The target was the polymerase beta nucleotidyltransferase domain-containing protein.

Target sequence: MSKRDKEIIARCAKKYRVSSIYLFGSSLDKNVYNDIDLAVRGIKPEVFFKFYGELLRNLSKPVDLVDLSNKSLFNQIIEEQGVRIYG

Starting nanobody, numbered sequentially along the chain: EVQLVESGGGVVQPGGSLRLSCAASGSTISNSPLYWYRQAAGIERELIATISSYGQIMYVDSVKGRFTISRDNSENTMYLQMNSLRAEDTGLYYCAAFLRSGGERRMYWGQGTLVTVSS

Predicted starting complex, target first:
């Protein structure tokens, strides 16, 4: 993941007061050109879509954003196996 | 050639309902992130509903409880069911998806379908 994309993610996370962000899925495979798969914790529901839309506009690759506040087996795996990149 | 084509827009009275369709061709929507955006006059296009590639469905607060995003993989089509429509829902509605074209995934947009809510 590019340095510029990391900077954009961090700036947006601060702007929307996000607690933490994890990189997961195919984004962790450095041998494959992949989407940016992000999971977020600690974002207010009313700003989630503003945050996601801003990421989609500004990042260099397709973005998939998951909210970890939803309880699911998939989200638990993300927290166990993902890489924290903010917070 | 990968395309998204919206349909189902129209004029409806407040309190009415519309169902928007977004048919994909040239690529499958299965397990792809899917989006609906809307654009009112003089405002930037806003994300209003999404299905993540992992199946998580989310809505902006202004439409929550009134709109439902869904997909039908057998028809390669996504939908936006809009109920209890209000004048402020008037705008141009776009579907968008990350779809595979050749060896890479890209964001594709439909042309937009107009929804007008007026008495």
């Amino acid at each position: 993941m590019s340095k510029r994309d990391k900077e954009i993610i961090a700036r947006c996370a601060k702007k929307y007061r996000v607690s933490s962000i994890y990189l997961f899925g195919s984004s962790l495979d450095k041998n494959v050109y992949n989407d940016i798969d992000l999971a977020v914790r600690g974002i207010k529901p009313e700003v989630f879509f503003k945050f996601y839309g801003e990421l989609l506009r500004n990042l260099s690759k397709p973005v998939d954003l998951v909210d970890l506040s939803n309880k699911s087996l998939f989200n638990q795996i993300i927290e166990e196996q993902g890489v924290r990149i903010y917070g | 050639e990968v395309q998204l084509v919206e349909s189902g827009g129209g004029v409806v009275q407040p309190g009415g309902s519309l169902r928007l369709s977004c048919a994909a061709s040239g690529s499958t929507i299965s397990n792809s992130p899917l989006y609906w955006y809307r654009q009112a006059a003089g405002i930037e296009r806003e994300l209003i509903a999404t299905i993540s590639s992992y199946g998580q469905i989310m809505y902006v607060d202004s439409v929550k409880g009134r709109f439902t995003i869904s997909r039908d993989n057998s028809e390669n089509t996504m939908y936006l069911q809009m109920n209890s429509l209000r004048a402020e829902d008037t705008g141009l509605y776009y579907c968008a998806a990350f779809l595979r074209s050749g060896g890479e995934r890209r964001m594709y947009w439909g042309q937009g379908t107009l929804v007008t809510v007026s008495s």

All structures and binding changes here were computed predictions for each variant, not measurements.

## Candidate 1: Y35F

The Y35F variant was a keeper, predicted to bind the target better than the starting nanobody. In CDR1, Y35 had rested against target Y52 and L56 and made hydrogen bonds to target Y52 and the backbone of target V63. Phenylalanine gave up those bonds but preserved the ring contacts, suggesting that the hydroxyl did not repay the cost of burying it. This candidate became the template, the best design so far and the basis for further replacements.

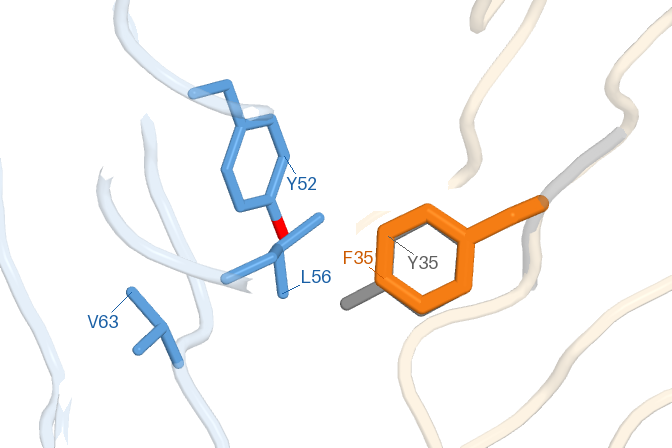
Y35F beside target Y52, L56 and V63, with the old side chain in gray, the new one in orange and target residues in blue. Each close-up shows one of several predicted models, with close polar atoms joined by dashes; the text follows the consensus of the predictions, so the two can differ.

## Candidate 2: Y54F

Under Y54F, the modelled interface became weaker than the template's. Y54 in CDR2 had touched target F24, D37, D64 and F74, with a hydrogen bond to D37. Phenylalanine reached the same neighbors but could not form that bond. A hydroxyl probably suited this partly aromatic, partly acidic patch, and the template kept its tyrosine.

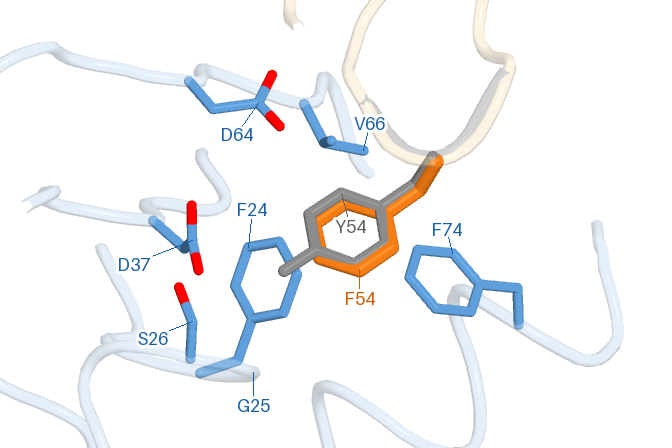
Y54F among target F24, D37, D64 and F74.

## Candidate 3: Q56E

Modelling suggested that, upon Q56E, the binder lost affinity for the target. Q56 in CDR2 had lain against target V66 and D67, hydrogen bonding to the D67 backbone. Glutamate exchanged these contacts for a hydrogen bond to target N75. It lacks glutamine's donor group, and its charge may have turned it away from the aspartate. Q56 stayed.

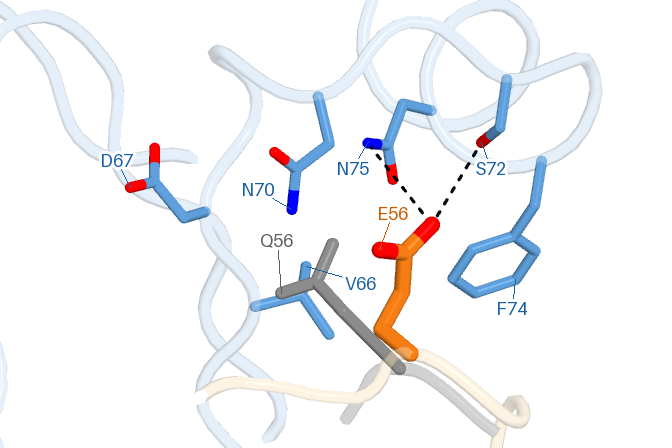
Q56E near target V66, D67 and N75.

## Candidate 4: R105N

The R105N variant was dropped, as it was predicted to bind far worse. R105 in CDR3 had formed a salt bridge with target D35 and leaned on target P62. The variant could not be placed reliably on the target, so its contacts were unknown. Asparagine, being short and neutral, presumably could not substitute for the charge pair.

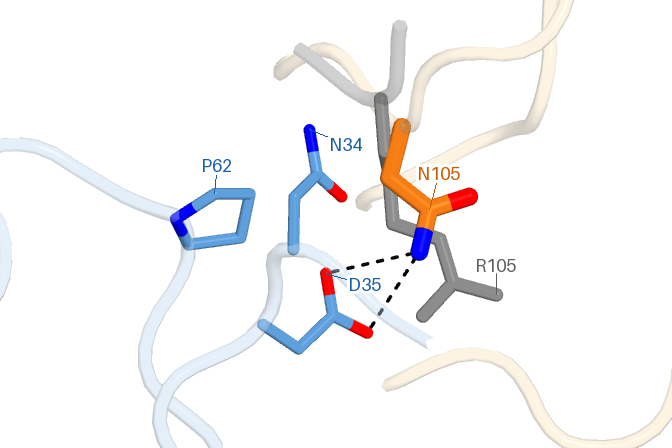
R105N next to target N34, D35 and P62.

## Candidate 5: P33L

Under P33L, the predicted interface became much weaker, and the template was unchanged. P33 in CDR1 had sat against target D64, whereas leucine yielded no trustworthy model of the complex. The larger side chain may have crowded this spot, or the loop may have needed proline's rigidity.

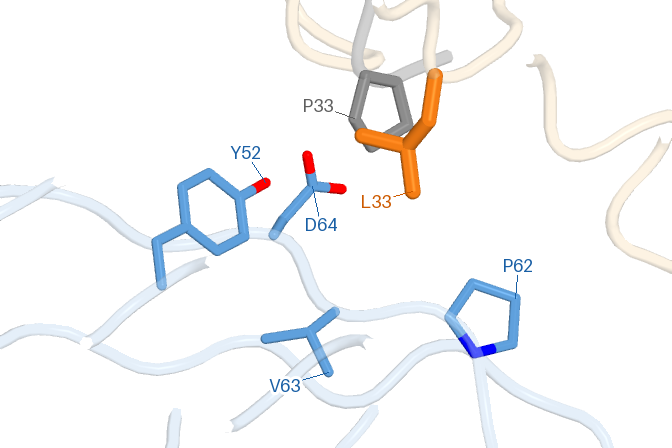
P33L alongside target Y52, P62, V63 and D64.

## Candidate 6: Y54R

Upon Y54R, the binder was predicted to lose much of its affinity, so the replacement was discarded. Tyrosine had joined target F24 and F74 to the acidic D37 and D64 in one contact patch; with arginine, no dependable binding arrangement emerged. A positive charge near aspartates was apparently no substitute for the hydroxyl-bearing ring.

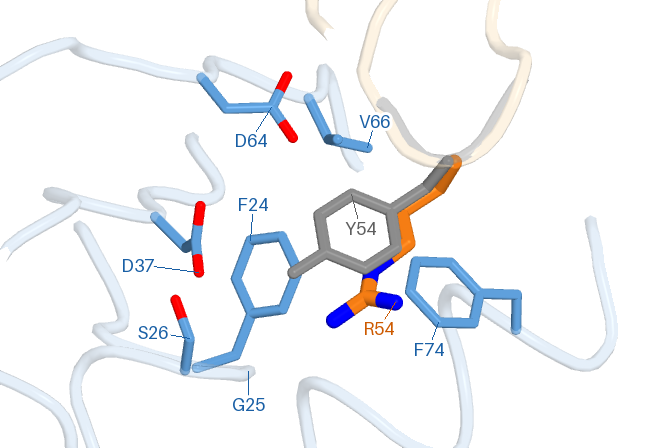
Y54R among target F24, D37, D64 and F74.

## Candidate 7: P33K

The P33K variant was rejected, with far worse computed binding. Lysine might in principle have paired with target D64, which proline had touched, but the model could not settle on a complex. Since both leucine and lysine fared badly, compactness or backbone shape probably mattered more here than polarity.

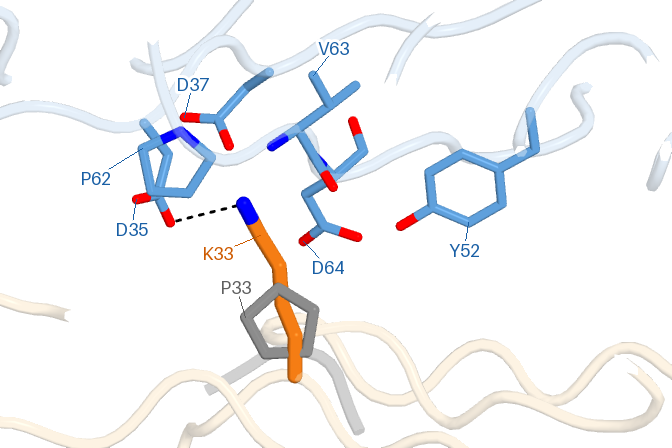
P33K with target D35, D37, Y52 and D64.

## Candidate 8: S30G, F35Y and F98R

Under S30G, F35Y and F98R together, the modelled interface became weaker, and none was adopted. Position 30 in CDR1 had no steady target contact before or after, while Y35 recovered its original hydrogen bonds. In CDR3, F98 had nestled against target L56, P62 and V63. Arginine retained P62, hydrogen bonding to its backbone, and formed salt bridges with target D35 and D37.

Elsewhere, binder M107 reached target P62, but binder Y54 lost its hold on target D37 and D64. The extra polar bonds thus brought no net benefit, although the loss could not be assigned to one replacement.

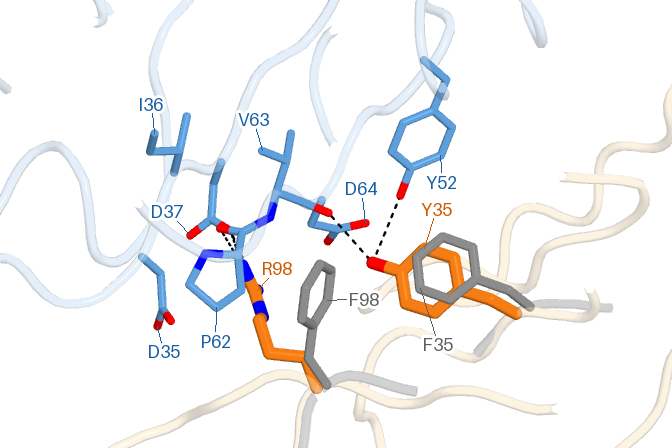
F98R and F35Y near target D35, D37, Y52, P62 and V63.

## Candidate 9: T50W

Modelling suggested that, upon T50W, the binder's affinity fell sharply. T50 in CDR2 had fitted against target F49 and Y52, and the tryptophan variant had no reliable position on the target. There was probably too little room for a bulky indole beside those rings, so threonine remained.

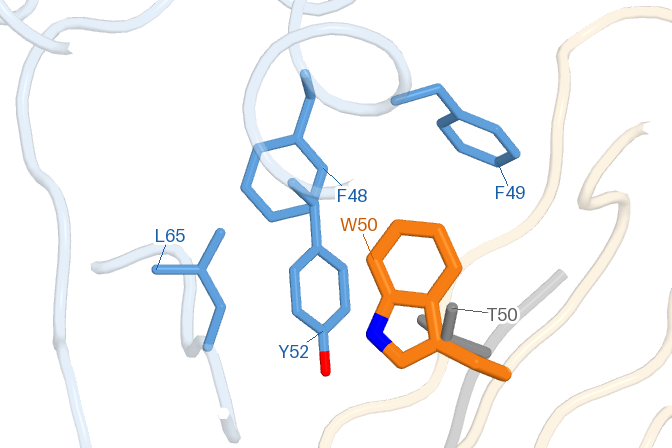
T50W beside target F48, F49, Y52 and L65.

## Candidate 10: P33N, Q56F and M58L

The variant with P33N, Q56F and M58L was dropped, being predicted to bind far worse. In the template, P33 met target D64, Q56 bonded to the target D67 backbone, and M58 in CDR2 lay on target F48 and F49. The new contacts could not be established. Earlier results made the loss of proline a plausible cause, but the other replacements may have contributed.

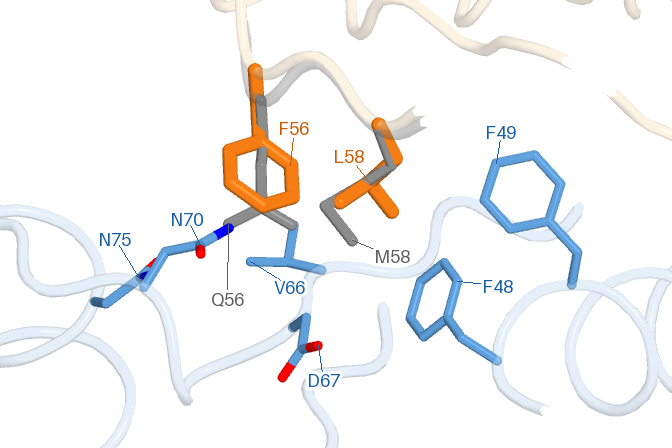
M58L and Q56F laid onto the template's pose, near target F48, F49, V66 and D67.

## Candidate 11: M58N

Under M58N, the predicted interface became stronger. Asparagine touched target F48 and F49 just as methionine had, so the contacts did not explain why a smaller, polar side chain helped. This candidate became the template, now carrying Y35F and M58N.

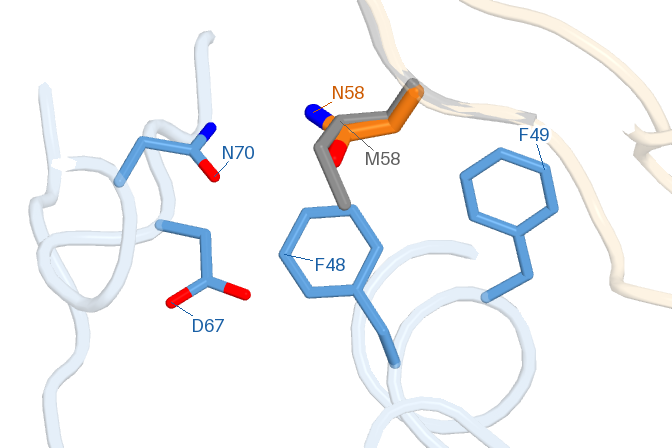
M58N beside target F48, F49, D67 and N70.

## Candidate 12: F35Y, N58M and F98T

Upon F35Y, N58M and F98T, the binder lost affinity in the model, and the template stood. Y35 regained its hydrogen bonds and M58 still met target F48 and F49, but both reversed earlier gains. T98 touched only target P62, losing phenylalanine's contacts with target L56 and V63. That reduced nonpolar coverage may have added to the loss, though it was not tested alone.

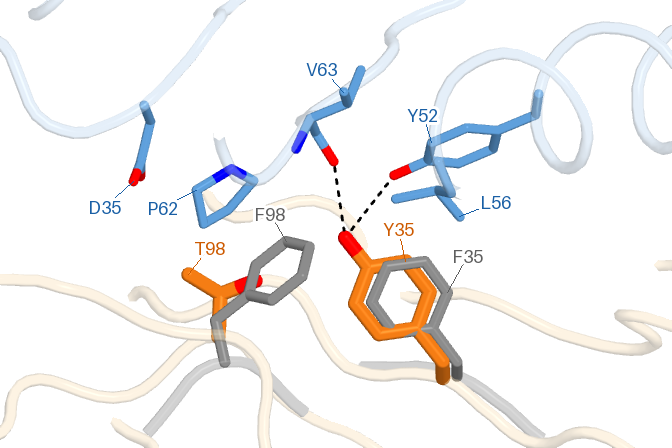
F35Y and F98T with target Y52, L56, P62 and V63.

## Candidate 13: F98M

The F98M variant brought no real gain or loss in predicted binding, so the template kept F98. Methionine held on to target P62 and V63 but not L56, and binder Y54 lost its contacts with target D37 and D64, including the hydrogen bond. Meanwhile, binder D61 met target E46, and binder R100 gained a contact with target Y33 and a salt bridge with target D35. These shifts may have roughly cancelled.

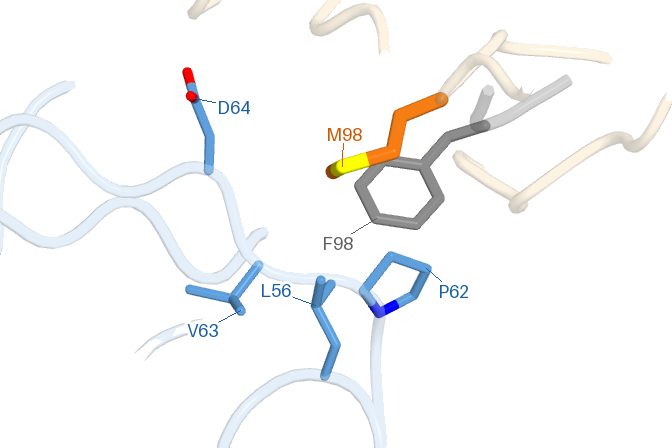
F98M against target L56, P62, V63 and D64.

## Candidate 14: S53N, N58I and Y59V

Under S53N, N58I and Y59V, all in CDR2, the modelled interface became stronger. N53 preserved the backbone hydrogen bond to target D64 but lost the one made by serine's side chain. I58 took over the contacts with target F48 and F49, while position 59 only grazed target F49 in either form. Binder F98 lost touch with target V63.

Isoleucine plausibly suited the two aromatic rings, but greasiness alone could not explain this position, since asparagine had outdone methionine. No single replacement could be credited, and all three entered the template.

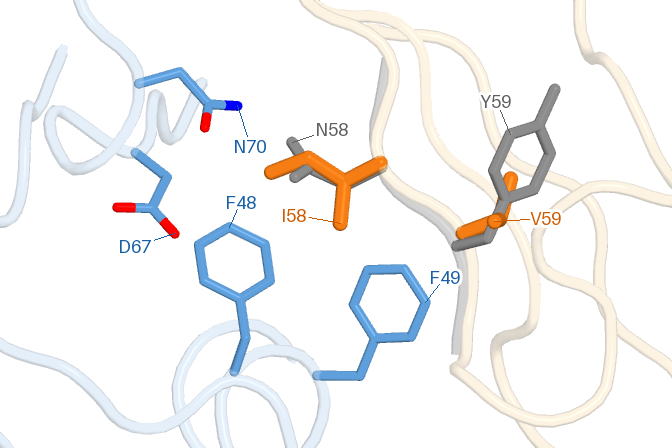
N58I and Y59V near target F48 and F49.

## Candidate 15: Y54M

Modelling suggested that, upon Y54M, the binder lost a great deal of affinity. Methionine still reached target F24 and F74, but lost target D64 and D37, along with the hydrogen bond to the latter. Covering only the nonpolar half of this patch seemed insufficient, and Y54 was retained.

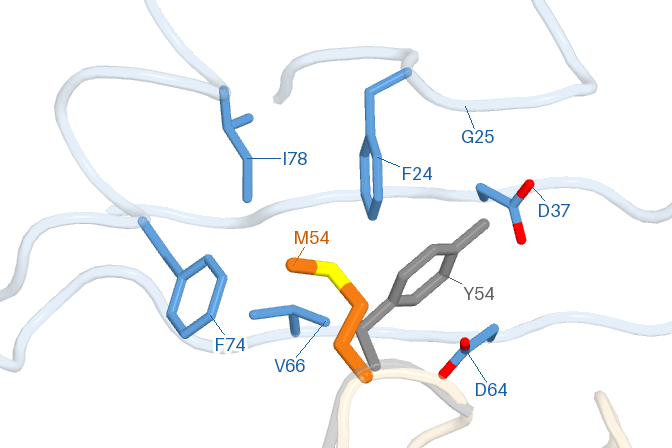
Y54M among target F24, D37, D64 and F74.

## Candidate 16: F35I, Y54R and R105K

The variant combining F35I, Y54R and R105K was set aside, with far worse predicted binding and no credible model of the complex. It removed the ring that met target Y52 and L56 and the tyrosine that bonded to target D37, and it shortened the positive partner of target D35. Y54R had been very damaging alone in an earlier template, so this result said little about the other two.

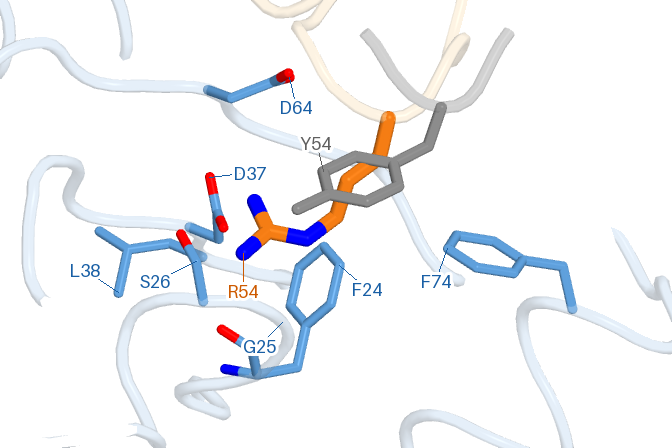
Y54R laid onto the template's pose, among target F24, D37, D64 and F74.

## Candidate 17: F35H, Y54H and R105G

Under F35H, Y54H and R105G, the computed interface became much weaker, and the template was left as it was. The complex was too uncertain to show new contacts. Histidines offered smaller, more polar rings where F35 had met target Y52 and L56 and Y54 had met target F24 and F74, while glycine could form no salt bridge with target D35. Any of these could have mattered.

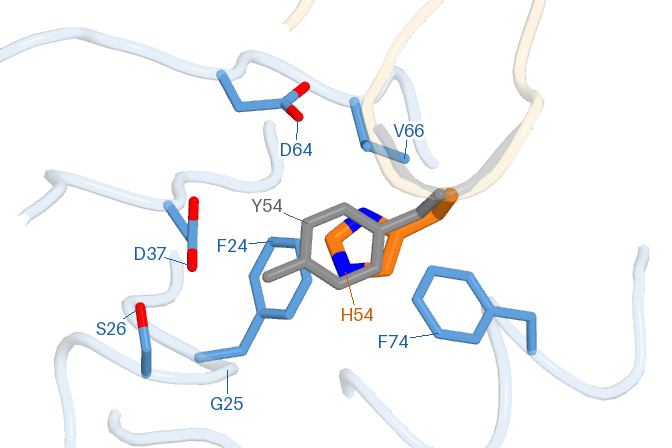
Y54H laid onto the template's pose, with target F24, D37, D64 and F74.

## The final design and what the predictions favored

The best design was candidate 14, which carried Y35F, S53N, M58I and Y59V relative to the start. It was predicted to bind far better than the starting nanobody, with a confidently modelled interface.

Final sequence: EVQLVESGGGVVQPGGSLRLSCAASGSTISNSPLFWYRQAAGIERELIATISNYGQIIVVDSVKGRFTISRDNSENTMYLQMNSLRAEDTGLYYCAAFLRSGGERRMYWGQGTLVTVSS

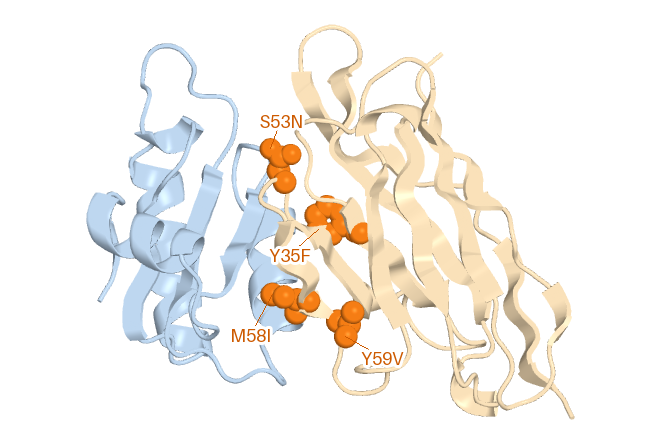
The whole final complex, with the target in pale blue, the binder in pale orange and the side chains that differ from the start as orange spheres.

The predictions favored a largely nonpolar binder surface over target F48, F49, Y52 and L56, supplied by F35, L47, T50, I58, V60, F98 and M107. Phenylalanine was preferred to tyrosine at binder position 35. Position 58 accepted varied chemistry, with isoleucine doing best in the company of N53 and V59, and position 98 tolerated either phenylalanine or methionine.

Around the target's aspartates, the favored binder had compact P33 and a backbone hydrogen bond from position 53 at target D64, a neutral amide at 56 for the target D67 backbone, and arginine at 105 for target D35. Tyrosine at 54, with a ring for target F24 and F74 and a hydroxyl for target D37, outperformed every alternative tried.

The predictions argued against long side chains at binder position 33, great bulk at 50, a negative charge at 56, and giving up Y54 or R105.